Biochemist: The target is an acyl dehydratase from Stappia sp.: MTKPGTDWTPLGETRLDTGFARVSQFARALGQEERNAVPATFAATILSDPALTGPVLALAQARGAAVVHQAQEFRYHRDLKPDMRYEVKLEWLQEPGREDRVAVRGLVRDETGDLLQEFRADIVFFENRGTHDGTGAQG

The starting minibinder is: MRRRGRRNRARVEVDVDPDATPEEREEAAEEMFERMKDLLREYDPDAADDLSEADFEAAFAFFFLIRRR

This is the structural model for those sequences.
């Protein structure tokens, strides 16, 4: 059983690359063909990196649980600039009494340590009770 | 000059019951996808109206896309 707590546990660190190639790929998925200002939600693409979120997915696998992204939140303190590499620290939290839930957050900082953005994903686990969901191996 | 207020926070969420079936989980994931598009349009009004799930996955490969078989 995970411990109750209000303290975030480190999950990993990486860099957020706002270079042309990465931002343009993201912008194209939004229906834009050229890079403008860094999109407001761009930092959440860090959540796509399995090397950083793998521990959360491993927890779901150990429980035999499906995962649903239940909420997404962004907090903006200062704009991200194009062509930068920002420090991102990922952390996670499992709140007491909510063992079916995990929050993952990212803290985006510049080289001086100033916090520029925060993003948070709330994840819900649905434990597979073999007898319910296991008869047909449904996806 | 018009200043935006203190809109430095954005949040979207979906309701999903603790005992949701696989079909209900899929519906929640689809709803989350639509709410994320709404959030993107609020902050980036040039975003396309017709994001495909493949385009969204390329931009936001979030946990809800990893549903075990």
């Amino acid at each position: 059983m995970t411990k109750p707590g209000t303290d975030w546990t480190p999950l990993g660190e990486t860099r957020l690359d706002t270079g042309f190639a990465r931002v343009s790929q993201f912008a194209r998925a939004l229906g834009q063909e050229e890079r403008n200002a860094v999109p407001a939600t761009f930092a959440a693409t860090i959540l796509s990196d399995p090397a950083l979120t793998g521990p959360v997915l491993a927890l779901a696998q150990a429980r035999g649980a499906a995962v649903v992204h239940q909420a997404q939140e962004f907090r903006y303190h200062r704009d991200l600039k194009p062509d930068m590499r920002y420090e991102v620290k990922l952390e996670w939290l499992q709140e007491p009494g909510r063992e079916d839930r995990v929050a993952v957050r990212g803290l985006v900082r510049d080289e001086t340590g100033d916090l520029l953005q925060e993003f948070r994903a709330d994840i819900v686990f649905f434990e597979n009770r073999g007898t319910h969901d296991g008869t047909g191996a449904q996806g | 000059m018009r200043r935006r207020g203190r809109r430095n926070r954005a949040r979207v969420e979906v309701d999903v019951d603790p005992d949701a079936t696989p079909e209900e989980r899929e519906e929640a994931a689809e709803e989350m996808f639509e709410r994320m598009k709404d959030l993107l349009r609020e902050y980036d009004p040039d975003a396309a109206d017709d994001l495909s799930e493949a385009d969204f996955e390329a931009a936001f490969a979030f946990f809800f896309l990893i549903r075990r078989r």

Structural biologist: All structures and binding changes here are computed predictions, not laboratory measurements.

Biochemist: What does E13A + D44T do to the binder in the first trial?

Structural biologist: Predicted binding is essentially unchanged, so the starting design remains the baseline. Strand position 13 still touches target A71 as alanine. In a binder loop, threonine 44 gives up the aspartate's hydrogen bond to target Q32, suggesting that this bond is dispensable.

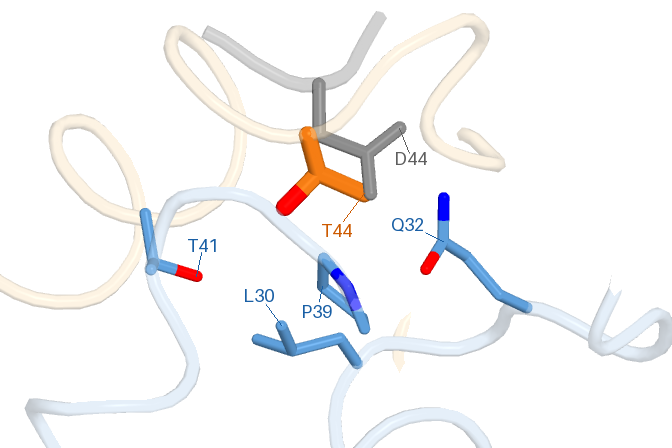
D44T near target L30, Q32, P39 and T41, with the old side chain gray, the new one orange and target residues blue. The close-ups each come from a single predicted structure, whose polar contacts are dashed; only those that persist from model to model count as bonds in the text.

Biochemist: And R11E + A20G + A48D?

Structural biologist: That is computed to be unfavorable. Binder R11 forms salt bridges with target E73 and D122, whereas glutamate puts negative charge beside E73, a plausible penalty. Glycine 20 also loses contact with target F126, while aspartate 48 keeps the backbone bond to target L30.

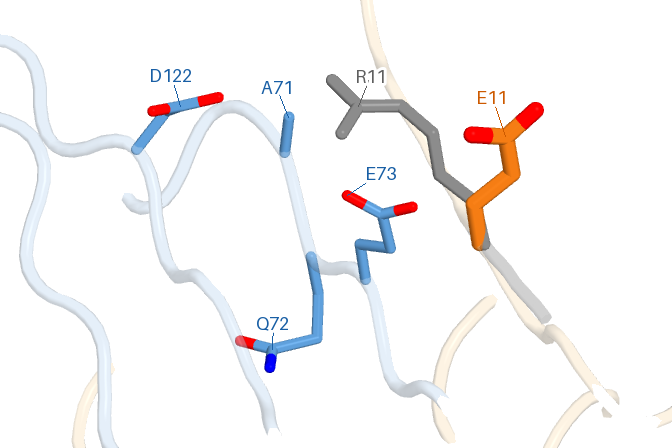
R11E with target A71, Q72, E73 and D122.

Biochemist: What about M32Y + L39N, in the first helix?

Structural biologist: It is far less likely to bind, by the model, which finds no reliable placement. In the baseline, binder M32 lies against target H69, A71 and Q72, and binder L39 against target F74. A rigid ring may fit poorly at the first site, or a polar amide at the second.

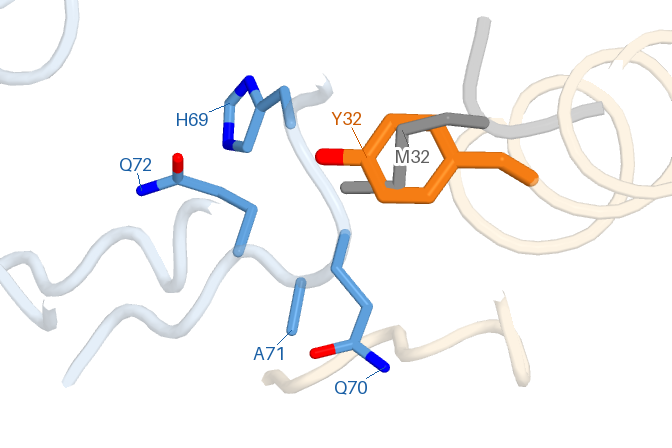
M32Y with target H69, Q70, A71 and Q72.

Biochemist: How does V16I + Y43R + A61G fare?

Structural biologist: It is expected to be a stronger binder and becomes the baseline. Isoleucine, a carbon larger than valine, lets loop position 16 reach target V68 as well as F126. Arginine 43 keeps the tyrosine's contact with target Y76, while glycine 61 loses a hydrogen bond to target S48. The extra hydrophobic contact may help, though no substitution is isolated.

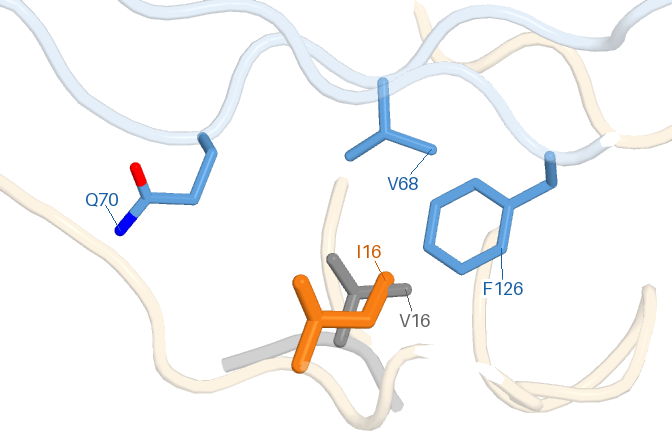
V16I with target V68, Q70 and F126.

Biochemist: What happens with V14M + L65V?

Structural biologist: The pair is computed to be unfavorable. Methionine 14 preserves the valine's hydrogen bonds and packing with target Q70, and position 65 only grazes target V67 either way. The contacts do not explain the decline.

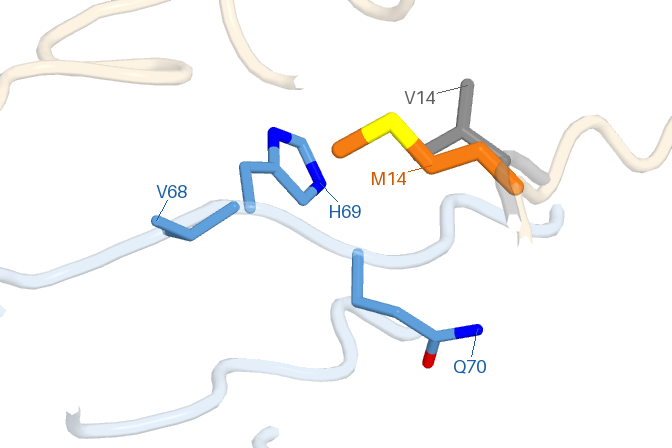
V14M with target V68, H69 and Q70.

Biochemist: And I16F + A48H?

Structural biologist: This one is less likely to bind, by the model. Phenylalanine 16 adds target Q70 and V124 to the isoleucine's contacts, and position 48 still touches target G31. Touching more residues need not mean fitting better, and either ring could be awkward here.

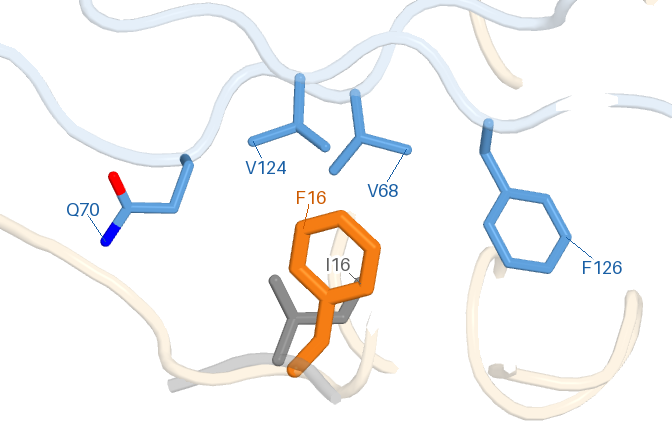
I16F with target V68, Q70, V124 and F126.

Biochemist: What comes of L40V + F60Y?

Structural biologist: It is computed to be favorable, and both substitutions join the baseline. In the binder's second helix, tyrosine 60 keeps the phenylalanine's contacts with target F26, T41 and A44 and adds L30. It also hydrogen-bonds to target T41 and, through its backbone, to S48. The shorter valine 40 withdraws from target L30 and T41, perhaps making room for the hydroxyl.

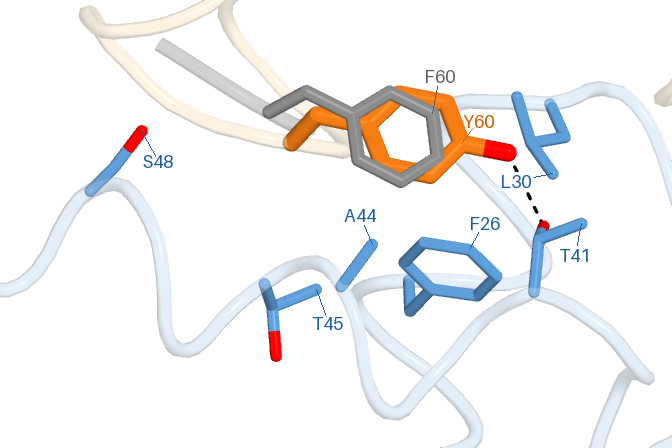
F60Y with target F26, L30, T41, A44, T45 and S48.

Biochemist: How about R11A + I16V + D44A?

Structural biologist: Expect a weaker binder. Alanine 11 cannot form the salt bridge to target E73, and valine 16 no longer reaches target V68. Binder D44 now rests against target P39 and A40 and hydrogen-bonds to the A40 backbone, all of which alanine forfeits. Any of these losses could matter.

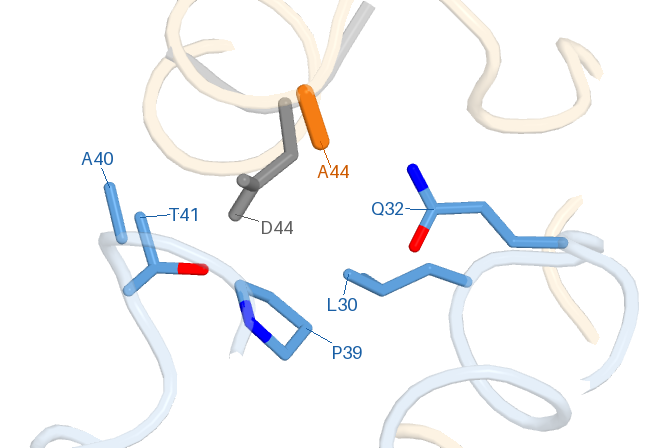
D44A with target L30, Q32, P39, A40 and T41.

Biochemist: What does A10T + Y60F give?

Structural biologist: A design that is less likely to bind, by the model. Without its hydroxyl, residue 60 loses the hydrogen bonds to target T41 and S48 and its packing with L30 and T41. Threonine 10 keeps the backbone pairing with target F74 and gains a hydrogen bond to target Y76. This supports a role for the tyrosine, although threonine could carry its own cost.

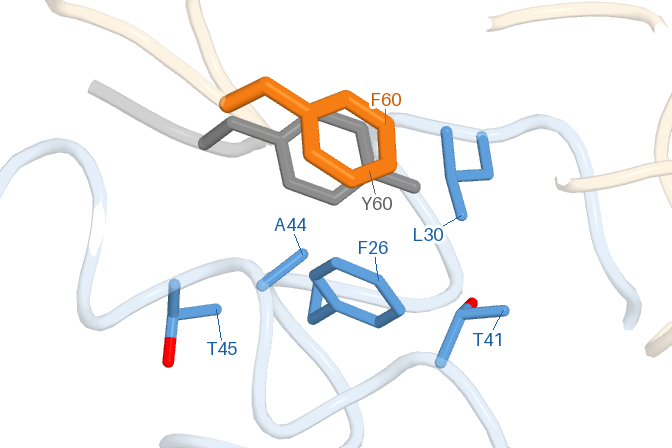
Y60F with target F26, L30, T41, A44 and T45.

Biochemist: And N8Y + A10S + I66V?

Structural biologist: Together they are computed to be unfavorable. Binder positions 8 and 10 keep their backbone bonds to target Y76 and F74, and the new tyrosine leans on Y76. However, valine 66 loses the isoleucine's hold on target L57 and V67, a hydrophobic loss that may outweigh that gain.

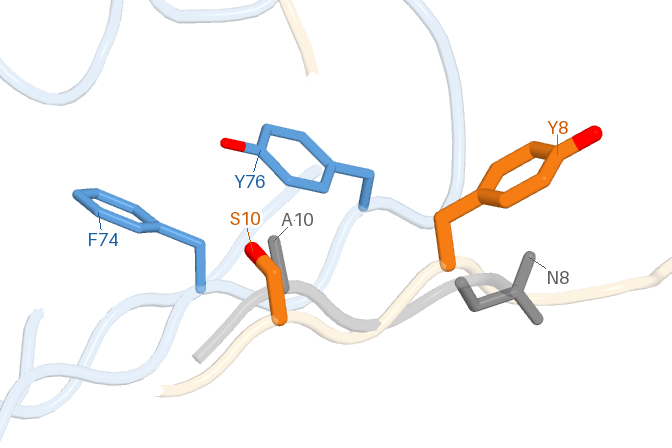
A10S and N8Y with target F74 and Y76.

Biochemist: Where does R11A + V14Y + A59T land?

Structural biologist: It is expected to be a much weaker binder. The salt bridge from position 11 to target E73 disappears. Tyrosine 14 stays paired with the backbone of target Q70 but loses the valine's other interactions there, and threonine 59 keeps target F26 but loses L30. The larger side chains may not fit, compounding the lost charge.

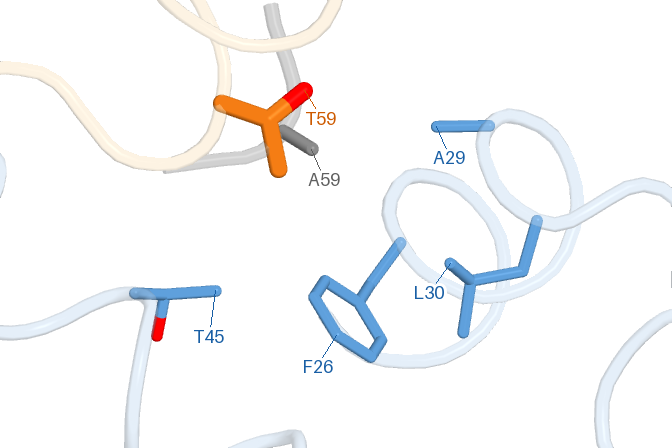
A59T with target F26, A29, L30 and T45.

Biochemist: What about D44S + R69Q?

Structural biologist: By the model, binding becomes less likely. Serine 44 only brushes target P39 and A40, without the aspartate's hydrogen bond. Terminal R69 of the binder has little target contact to lose, so position 44 is the likelier cause. The aspartate may matter more now than in the starting design, where its partner differs.

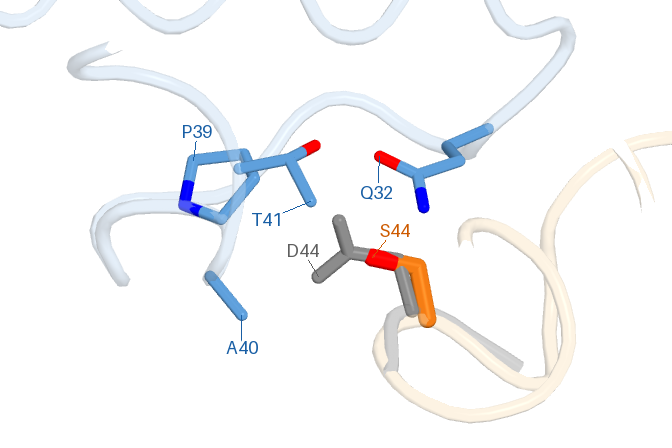
D44S with target Q32, P39, A40 and T41.

Biochemist: How does R11N + A20V + R67E do?

Structural biologist: It is computed to be strongly unfavorable. Short, neutral asparagine 11 hardly reaches target E73, and glutamate 67 loses the backbone pairing with target V67. Valine 20 still meets target F126. Each replacement of binder R11 accompanies a decline, though always with other substitutions.

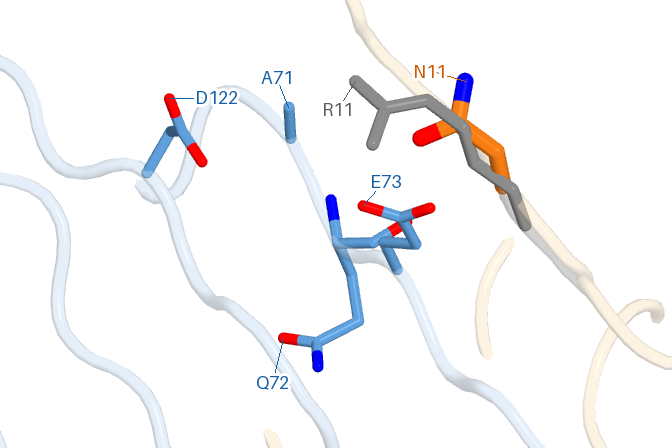
R11N with target A71, Q72, E73 and D122.

Biochemist: And N8E + F63V?

Structural biologist: The model finds it about as likely to bind as the baseline, which stays. Glutamate 8 keeps the backbone bond to target Y76. Valine 63 gives up the phenylalanine's contacts with target L47, S48 and A121, including a hydrogen bond to S48. The contacts do not explain why this costs so little.

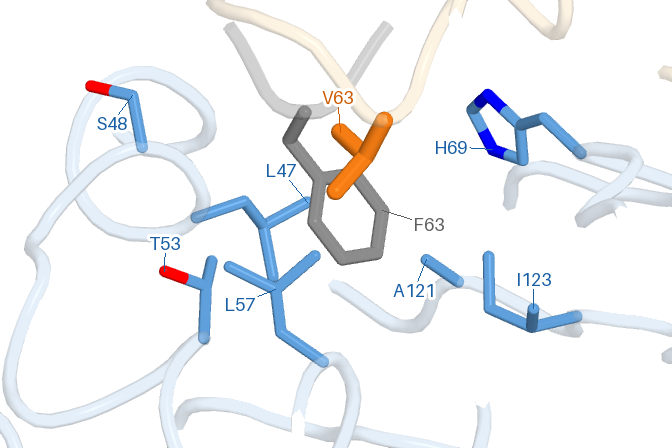
F63V with target L47, S48, T53, L57, H69, A121 and I123.

Biochemist: What is the outcome for A10G + V14A + M32F?

Structural biologist: It is expected to be a far weaker binder, although all three positions keep their partners: target F74, Q70 and the H69 to Q72 stretch, respectively. Glycine and alanine favor strands less than the residues they replace, so the binder's edge may loosen. A ring at position 32 may also fit less well than flexible methionine.

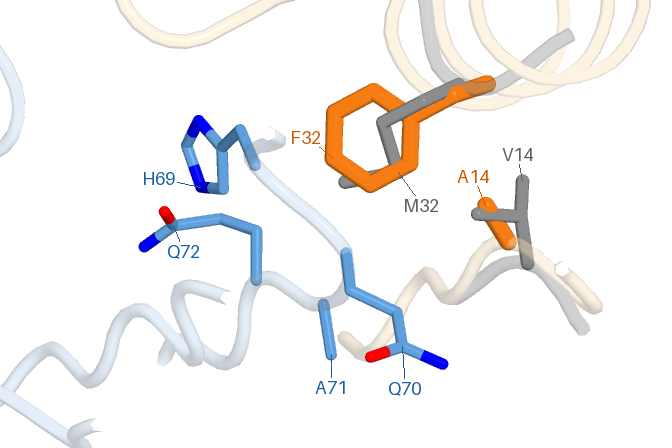
M32F and V14A with target H69, Q70, A71 and Q72.

Biochemist: What does L51V + F64S do?

Structural biologist: The change is computed to be unfavorable. Valine 51 still touches target L30, but small, polar serine 64 abandons the surface that phenylalanine covers on target L47, H69 and Q72. Losing that aromatic cover is the likelier explanation.

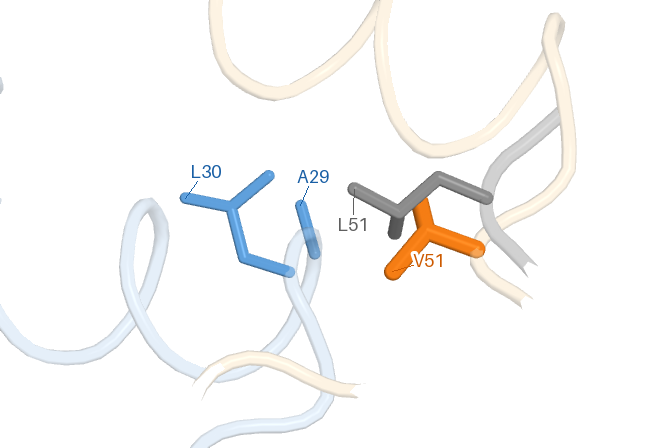
L51V with target A29 and L30.

Biochemist: And A10E + I16F?

Structural biologist: That design is much less likely to bind, by the model. Glutamate 10 keeps the backbone bond to target F74 and touches Y76, placing a charge beside aromatic residues. Phenylalanine 16 again adds target V124 without a predicted benefit. The larger drop than with I16F + A48H hints that the glutamate is poorly tolerated.

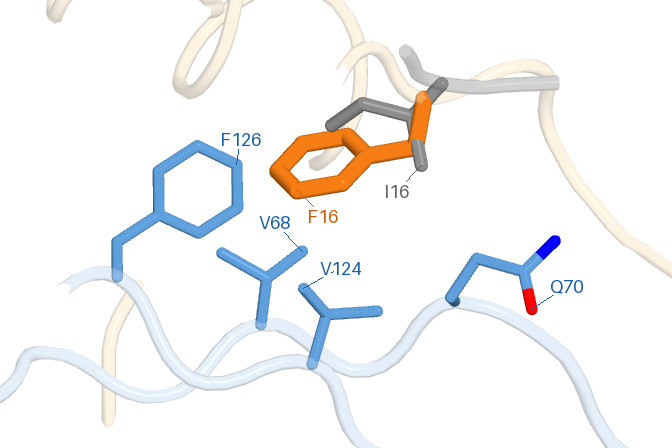
I16F with target V68, Q70, V124 and F126.

Biochemist: Which design is best overall?

Structural biologist: The one carrying V16I + L40V + Y43R + F60Y + A61G. It has a confidently modelled interface and is expected to be a much stronger binder than the start: MRRRGRRNRARVEVDIDPDATPEEREEAAEEMFERMKDLVRERDPDAADDLSEADFEAAYGFFFLIRRR

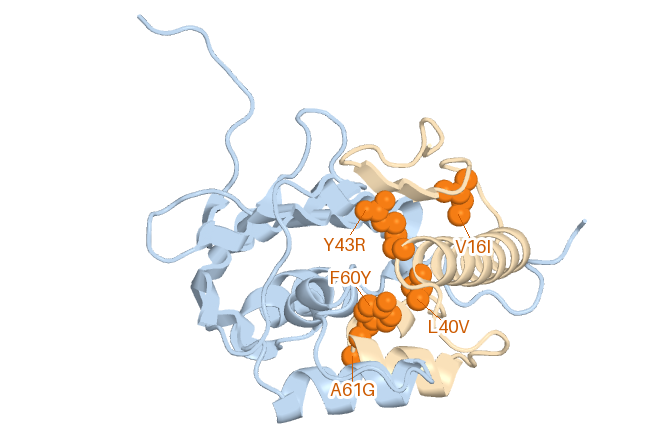
The final complex, with the target pale blue, the binder pale orange and side chains that differ from the start as orange spheres.

Biochemist: So what does this target want from a binder?

Structural biologist: The predictions favor a backbone that pairs binder positions 8, 10, 12 and 14 with target Y76, F74, Q72 and Q70. Along that edge, they favor alanine at 10, valine at 14 and arginine at 11, facing acidic target E73. Nearby, they prefer isoleucine at 16 for target V68 and F126, methionine at 32 across target H69 to Q72, and leucine at 39 against target F74.

Against the target's helices and loops, they favor tyrosine at 60, alongside valine at 40, to combine packing with a hydrogen bond to target T41. Aspartate at 44 suits target A40, phenylalanine at 64 covers target L47 and H69, and isoleucine at 66 reaches target L57 and V67. Binder positions 13 and 63 appear more forgiving.

Since substitutions always come in groups, these preferences are inferences. The predictions argue against removing the positive charge at binder position 11, placing rings at 14, 16 or 32, and shrinking 64 or 66.